Designing a minibinder against a Chloroflexota methyltransferase

The target is methylated-DNA--[protein]-cysteine S-methyltransferase from a Chloroflexota bacterium, possibly one domain of it.

Target sequence: MAADQRPDDRLVATAVAAPWGPVHVAVSDRGVVAVGLTTTREAFEAGLEARLRRPVRWIGGGEARPALLDRAATVLAEALAGDDSAGLDALPLDLSDRPAFDREVLAAVRAIPRGETRSYGDIARAVDRPGAARAVGGAVGRNPVAMLVPCHRVVAGDGTLGGYGGGWWGDHERLLELKSSLLAAEGVHLPRSLPRGGRGR

Starting binder sequence: MTKEEKRKKIIKKSLELAAKGELAEAAKVFLKGFKDAGLPLSEKNKKKLEKVIKEGNDSLKTFMEFFFYFQSDLKKNYLKKN

Structure prediction before any mutation:
Amino acid sequence: MAADQRPDDRLVATAVAAPWGPVHVAVSDRGVVAVGLTTTREAFEAGLEARLRRPVRWIGGGEARPALLDRAATVLAEALAGDDSAGLDALPLDLSDRPAFDREVLAAVRAIPRGETRSYGDIARAVDRPGAARAVGGAVGRNPVAMLVPCHRVVAGDGTLGGYGGGWWGDHERLLELKSSLLAAEGVHLPRSLPRGGRGR
Amino acid sequence: MTKEEKRKKIIKKSLELAAKGELAEAAKVFLKGFKDAGLPLSEKNKKKLEKVIKEGNDSLKTFMEFFFYFQSDLKKNYLKKN
């Protein structure tokens, strides 16, 4: 059994500005543990407590950020501002608390290049579980690190957007609109649903 | 400061205002900042920012549409050349 020594290792968190509101990010001493796109600070913290059972220290304006948090917040801010997003791929993640299946799926999703998409079925095949697209959808929806694992790039097999995100990290009703916007910024335009009865225009 | 550093600073200030819900002010900072720094901004992007300013506090959707369009336009025309 892995000995999970619980030292006095606090999670540290901050907010990064996005055009729709604050985005929250938290790190452990090993990597980024969470990114919340549309959460309140309170919901983000409650989610971390439920998941990791570790205290969170919030780094406010005017305080020096610990190095890893500063790097993660800076890279995330650059990506949200429309700058180069390649730094997101280099940030260390700490997903050690996640089930093995979730980690495999999230690793496959992380490999999707900017400007490309994969279907849930594509991801299922990539993790050697063909036919497991629904289970992949679950794992993608549990993604705790939005943007760093780019689940907005996972789409329905019929060429439509599909779903986006889990409800525990953001406002579920607005997440699909955000997915469309994130993909559009990457040059990808997909419909929410297929046309019915028309000429396909 | 380089033009790239000026652009990043202007965008950061604009987003900090937008994150607080101050969308007209975010658009004003963006528009004035780009003009003062001599940074290119297409007529389409200028019109979108002016629409945000005119619509005021109810312009979140318009501001997000501007910003994501601007990001796509910027990467296509500016960051690829650097």
């Amino acid at each position: 059994m892995a000995a999970d020594q619980r030292p006095d290792d606090r999670l540290v968190a901050t907010a990064v500005a996005a055009p729709w509101g604050p985005v929250h990010v938290a790190v452990s001493d090993r990597g980024v543990v969470a990114v919340g796109l549309t959460t309140t600070r309170e919901a983000f913290e409650a989610g971390l407590e439920a998941r990791l059972r570790r205290p969170v220290r919030w780094i406010g304006g005017g305080e020096a950020r610990p190095a890893l948090l500063d790097r993660a917040a800076t890279v995330l801010a650059e990506a949200l501002a429309g700058d180069d997003s390649a730094g997101l791929d280099a940030l260390p993640l700490d997903l050690s608390d996640r089930p093995a299946f979730d980690r495999e799926v999230l690793a496959a999703v992380r490999a999707i290049p900017r400007g490309e998409t994969r279907s849930y079925g594509d991801i299922a095949r990539a993790v050697d579980r063909p036919g497991a697209a629904r289970a992949v959808g679950g794992a993608v929806g549990r993604n705790p690190v939005a943007m760093l694992v780019p689940c907005h790039r996972v789409v329905a097999g019929d060429g439509t957007l599909g779903g986006y995100g889990g409800g525990w990290w953001g406002d579920h009703e607005r997440l699909l609109e955000l997915k469309s916007s994130l993909l559009a910024a990457e040059g990808v335009h997909l419909p929410r649903s297929l046309p019915r009865g028309g000429r396909g225009r | 400061m380089t033009k790239e550093e000026k652009r990043k600073k202007i965008i950061k200030k604009s987003l900090e205002l937008a994150a607080k819900g101050e969308l007209a002010e975010a658009a004003k900072v963006f528009l004035k900042g780009f003009k003062d720094a001599g940074l290119p901004l297409s007529e389409k992007n200028k019109k979108k920012l002016e629409k945000v300013i005119k619509e005021g506090n109810d312009s979140l959707k318009t501001f997000m549409e501007f910003f994501f369009y601007f990001q796509s336009d910027l990467k296509k025309n500016y960051l690829k050349k650097n």

All structures and outcomes here are computed predictions, and none has been confirmed by experiment.

1. Problem: Binder residue L74, in helix 4, only grazes G82 in a target loop. What does the swap L74F do? Solution: It is predicted to strengthen binding, and this variant becomes the working design. F74 has no lasting contact with the target, but binder A18 and F68 now rest against target P19, and binder L60 against target W20. Any benefit is probably indirect.

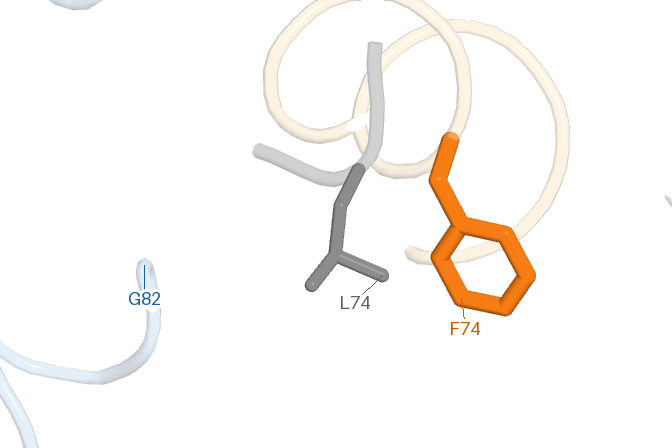
L74F beside target G82, with the old side chain gray, the new one orange and target residues blue. In every panel, a dashed line is a polar contact in that particular model; the text goes by what most predictions agree on, which may be fewer bonds.

2. Problem: Binder A19, in helix 1, lies against target A17, G21 and P22, while L23, in helix 2, brushes target P19. F68, in helix 4, covers target P19, W20, S181, L182 and A185. What follows from A19S, L23Y and F68A together? Solution: Predicted binding strengthens, and all three are kept. S19 and Y23 hydrogen-bond to the target backbone at G21 and P19 respectively, and the small A68 sits against target A184 and A185. The new hydroxyl groups may anchor this stretch of backbone, though no swap is tested alone.

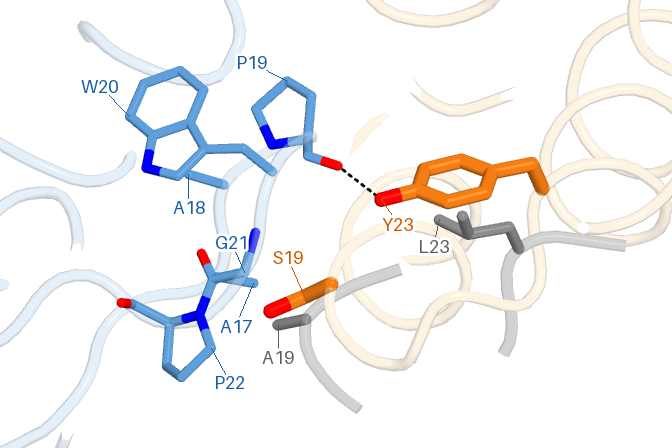
A19S and L23Y with target residues A17 through P22.

3. Problem: Binder E16 skims target A17, S19 bonds to the target's G21 backbone, and K61 has no stable contact. Q71, in helix 4, bonds to the backbone of target G82 and touches A185. How does a variant with E16R, S19A, K61M and Q71E fare? Solution: It is predicted to weaken binding greatly and is dropped. No reliable bound arrangement emerges, so contacts cannot explain the result. Alanine lacks serine's hydroxyl, and glutamate cannot donate a hydrogen bond as glutamine does, but neither can be singled out.

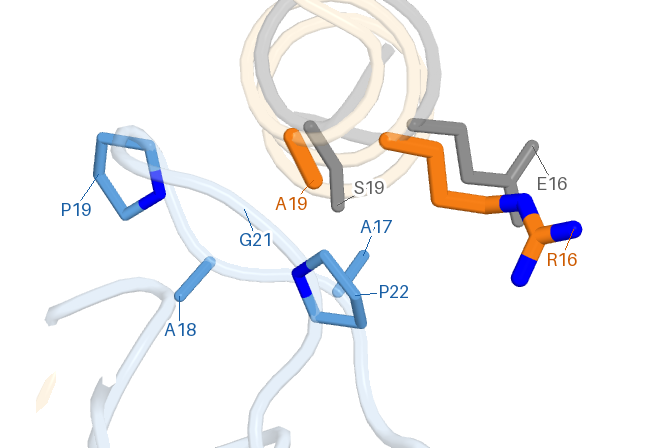
S19A and E16R near target A17, P19 and G21, with the variant laid onto the earlier design's pose.

4. Problem: In binder helix 4, L60 and M64 lean on target W20, F74 has no regular partner, and K75 lies near the like-charged target R114. What is the effect of L60M, M64I, F74L and K75R? Solution: The set is predicted to strengthen binding and yields the new working design. M60 stays on W20, while I64 reaches both P19 and W20. R75 rests against R114 despite their shared charge, and the restored L74 grazes target G82. Better nonpolar coverage of the P19–W20 loop is a plausible reason, and the gain evidently does not need F74.

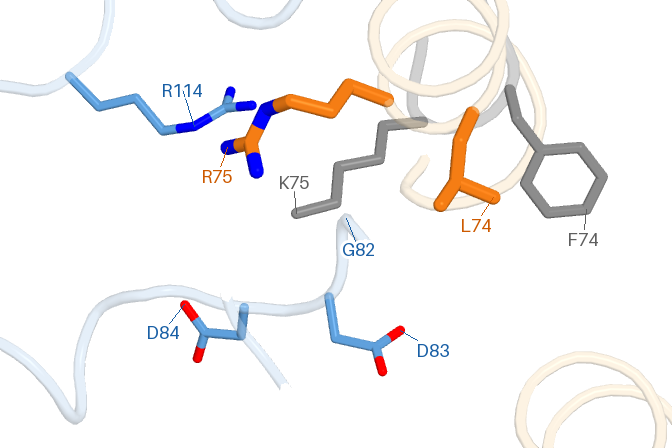
K75R and F74L with target G82, D83, D84 and R114.

5. Problem: In binder helix 1, K8 touches target D83 and I11 touches target A81. F67, in helix 4, meets target P19 and A81. What happens with K8E, I11L and F67L? Solution: Weaker binding is predicted, so the working design stands. The binder shifts, E8 leaves the interface, and L11 hardly reaches A81, although L67 keeps the old partners. Binder R7 also loses its salt bridge to D83. Placing an acid near D83 may be unfavorable, but the two leucines could also contribute.

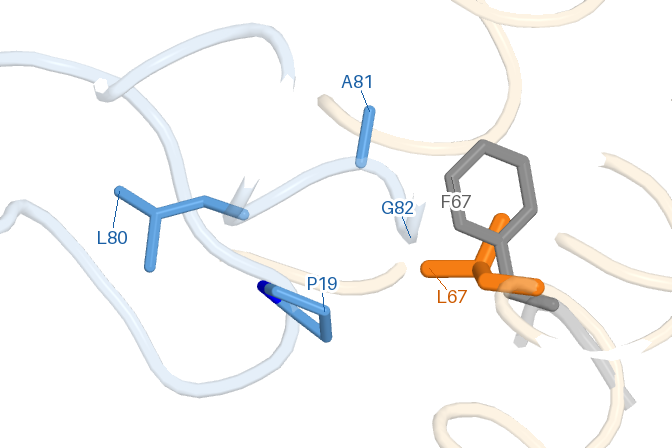
F67L near target P19, L80, A81 and G82, with the old binder laid onto the new pose.

6. Problem: Binder E65 makes no consistent target contact, and F67 still rests on target P19 and A81. What do E65K and F67W change? Solution: The pair is predicted to strengthen binding, and both swaps enter the working design. K65 remains without a partner. W67 spreads across target P19, W20, L80, L182 and A185 and hydrogen-bonds to the L80 backbone. Tryptophan is the likelier cause, since its broad ring suits this nonpolar patch and its NH offers a bond that phenylalanine cannot make.

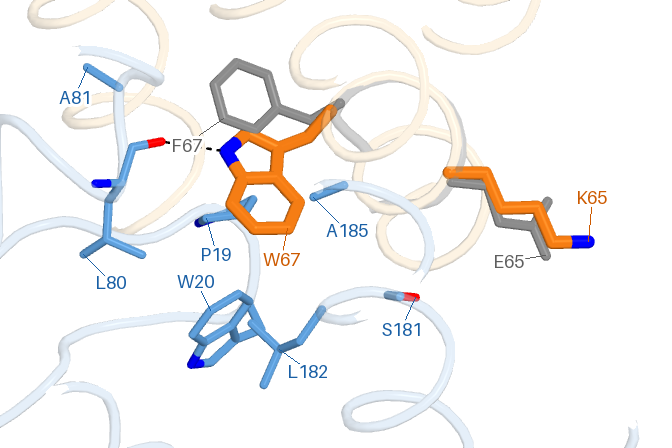
F67W and E65K, with target P19, W20, L80, L182 and A185 among the residues drawn.

7. Problem: Binder I64 contacts target P19 and W20, and L79, late in helix 4, contacts target D83. How do I64V and L79Y compare? Solution: Predicted binding is essentially unchanged, and neither is adopted. V64 keeps both partners and Y79 hydrogen-bonds to D83, while binder S19 loses its bond to target G21. The changes may offset one another, or each may matter little.

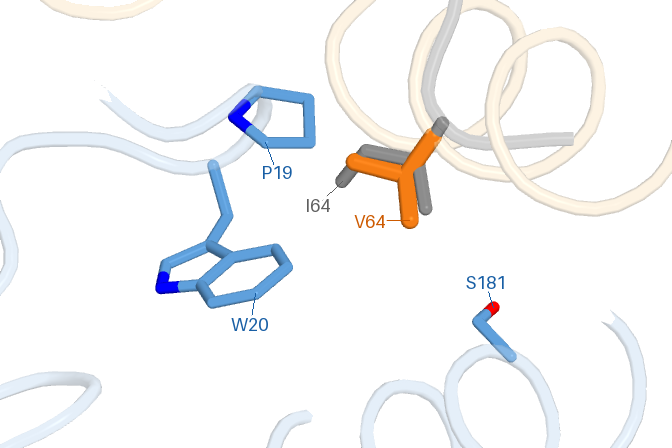
I64V with target P19, W20 and S181.

8. Problem: Binder Q71 bonds to the target backbone at L80 and G82 and touches A185. Binder F30, in helix 2, and loop residues N57 and K81 have no persistent target contacts. What comes of F30M, N57D, Q71N and K81N? Solution: The prediction stays about level, leaving the working design in place. N71 touches G82 and A185 without the hydrogen bonds, and the other swapped residues remain off the interface. Binder R7's salt bridge to target D83 also disappears, suggesting that these polar links are not essential.

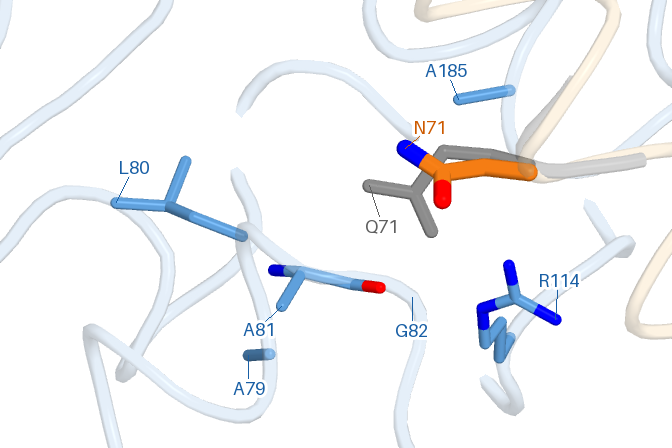
Q71N among target L80, G82, A185 and neighboring residues.

9. Problem: Binder S19, W67 and R75 bond to the target backbone at G21, L80 and D83 respectively, and binder L79 touches D83. What results from S19A, W67F, R75F and L79F? Solution: This variant is predicted to weaken binding and is set aside. Those backbone bonds vanish, and F67 touches only target P19 and A81. F75 lies against target R114, and F79 against target D83 and D84. Losing tryptophan's reach is a likely cost, although the other swaps may share responsibility.

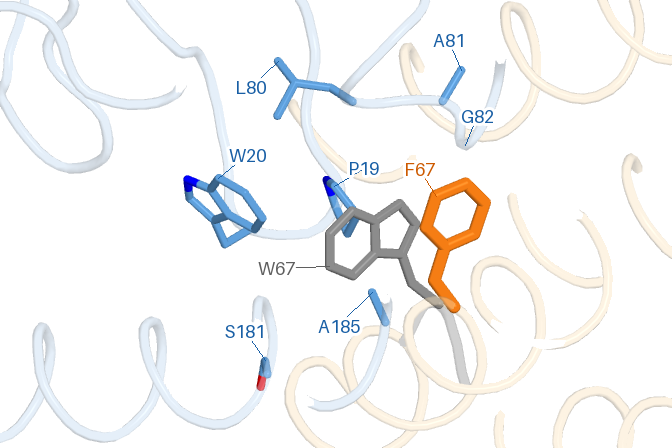
W67F with target P19, W20, L80, A81 and nearby residues.

10. Problem: Binder Y78, in helix 4, has no sustained contact with the target. What does Y78E do? Solution: It makes no appreciable difference to predicted binding and is not retained. E78 also finds no partner, which probably explains the tolerance. Binder Q71 gains a bond to the backbone of target A79 without evident benefit.

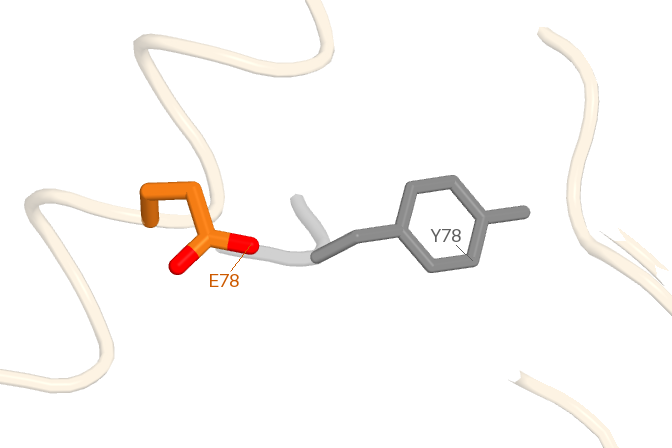
Y78E with the old binder laid onto the new pose and no target residue close enough to draw.

11. Problem: Binder Q71 links to the backbone of target L80 and G82 and rests on A185. What is the effect of Q71N alone? Solution: Binding is predicted to stay much the same, so Q71 remains. The shorter N71 touches G82 but makes neither hydrogen bond. Those bonds apparently add little, perhaps because water can satisfy the same groups.

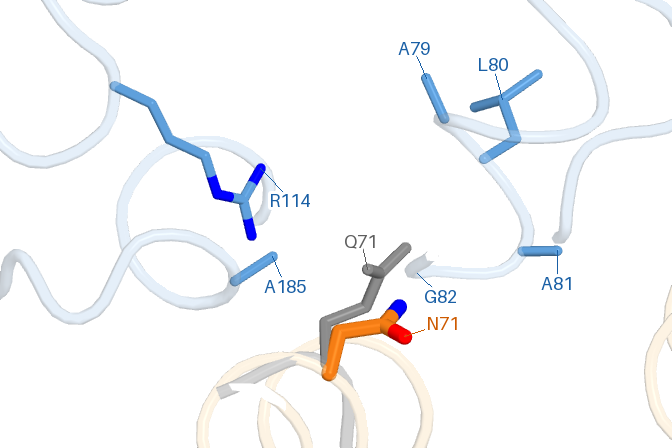
Q71N with target A79 through G82, R114 and A185.

12. Problem: Binder S72, in helix 4, lightly touches target A184, A185 and G187. How does S72Y fare? Solution: Predicted binding holds roughly steady, and the swap is not carried forward. Y72 lies against target A185, E186 and G187. The ring may be too exposed at this edge of the site for the extra contact to help.

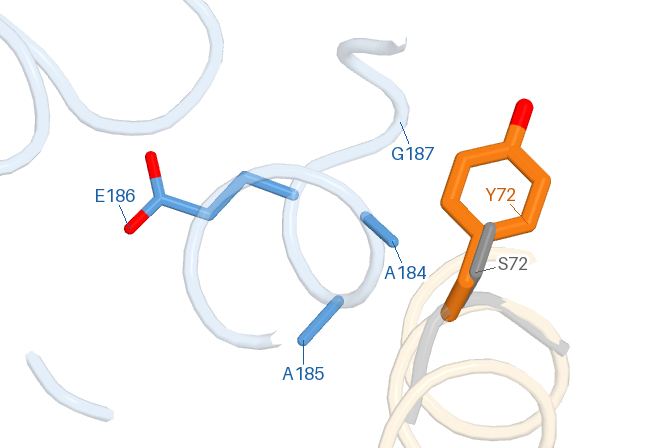
S72Y beside target A184 through G187.

13. Problem: Binder S19 bonds to target G21, Y69 grazes target H189, and Q71 bonds to target L80 and G82. What happens with S19L, Y69T and Q71W? Solution: A large weakening of binding is predicted, and the variant is discarded. Its placement on the target is too uncertain to read contacts from. Leucine and tryptophan might crowd spots where smaller residues sit close to the target backbone, but the cause is unresolved.

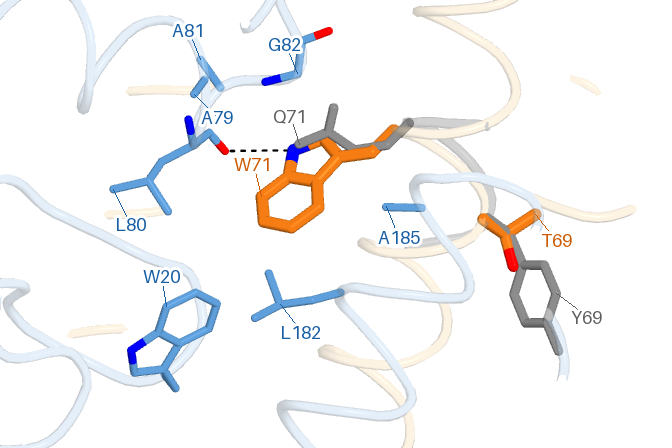
Q71W and Y69T, with target L80, G82, L182 and A185 among the residues drawn.

14. Problem: Binder I11 rests on target A81, while W67 spans target P19, W20, L80, L182 and A185 and bonds to the L80 backbone. What do I11F and W67F do? Solution: Together they are predicted to weaken binding sharply, so neither is kept. F11 still meets A81, but F67 retains only P19 and L80, without the hydrogen bond. Binder S19 and Q71 lose their bonds to target G21 and G82. This again points to tryptophan's value, though the bulkier F11 may also unsettle the fit.

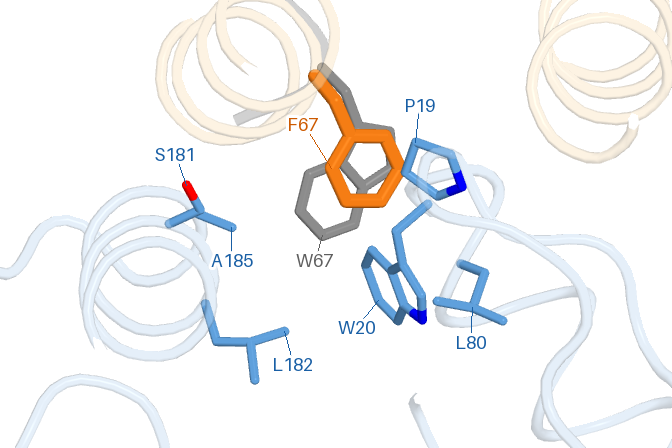
W67F with target P19, W20, L80, S181, L182 and A185.

15. Problem: Binder K81 sits in the terminal loop with no steady partner on the target. What does K81N alone do? Solution: Predicted binding scarcely moves, and the working design is unchanged. N81 likewise makes no stable contact, so the lost charge probably matters little here.

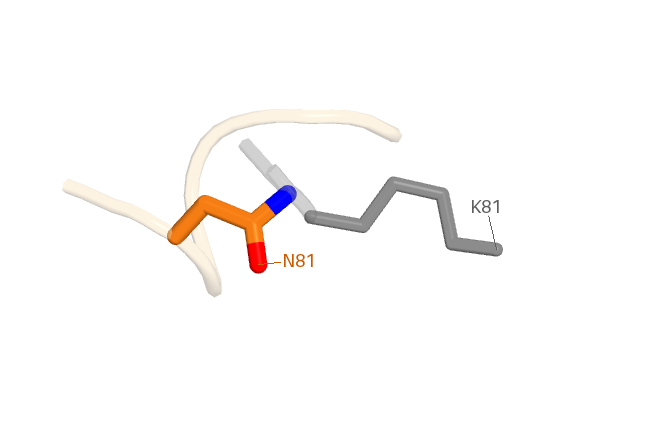
K81N with the old binder laid onto the new pose and no target residue near enough to show.

The best design overall is variant 6, which differs from the start by A19S, L23Y, L60M, M64I, E65K, F67W, F68A and K75R. It is predicted to bind far more strongly than the starting binder, with a confidently modelled interface.

Final binder sequence: MTKEEKRKKIIKKSLELASKGEYAEAAKVFLKGFKDAGLPLSEKNKKKLEKVIKEGNDSMKTFIKFWAYFQSDLRKNYLKKN

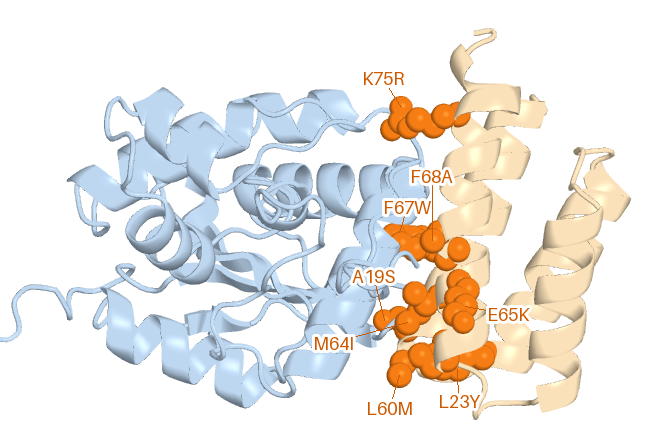
The final complex, with the target pale blue, the binder pale orange and side chains that differ from the start as orange spheres.

The predictions favor a binder that covers the target's P19–W20 loop and the adjoining nonpolar surface of L80, A81, L182 and A185. Tryptophan at binder position 67 has the most consistent support, reaching across this patch and bonding to the L80 backbone, although it is never tested alone. Around it, the favored design has nonpolar I11, L15, M60, F63 and I64, with a small A68 against the target's S181–A185 helix.

At the margins, the predictions favor hydroxyl-bearing binder residues S19 and Y23 for the target backbone at G21 and P19, and basic R7, K8 and R75 near target D83. Binder K61 pairs with target E177. A neutral amide suits binder position 71, where glutamine and asparagine fare alike. Positions 78 and 81 tolerate the swaps tried, and added bulk at 72 brings no predicted gain.

The binder changes to avoid, each seen only in combination with others, are shrinking residue 67, replacing I11, placing an acid at 8 or 71, and putting bulky side chains at 19 or 71.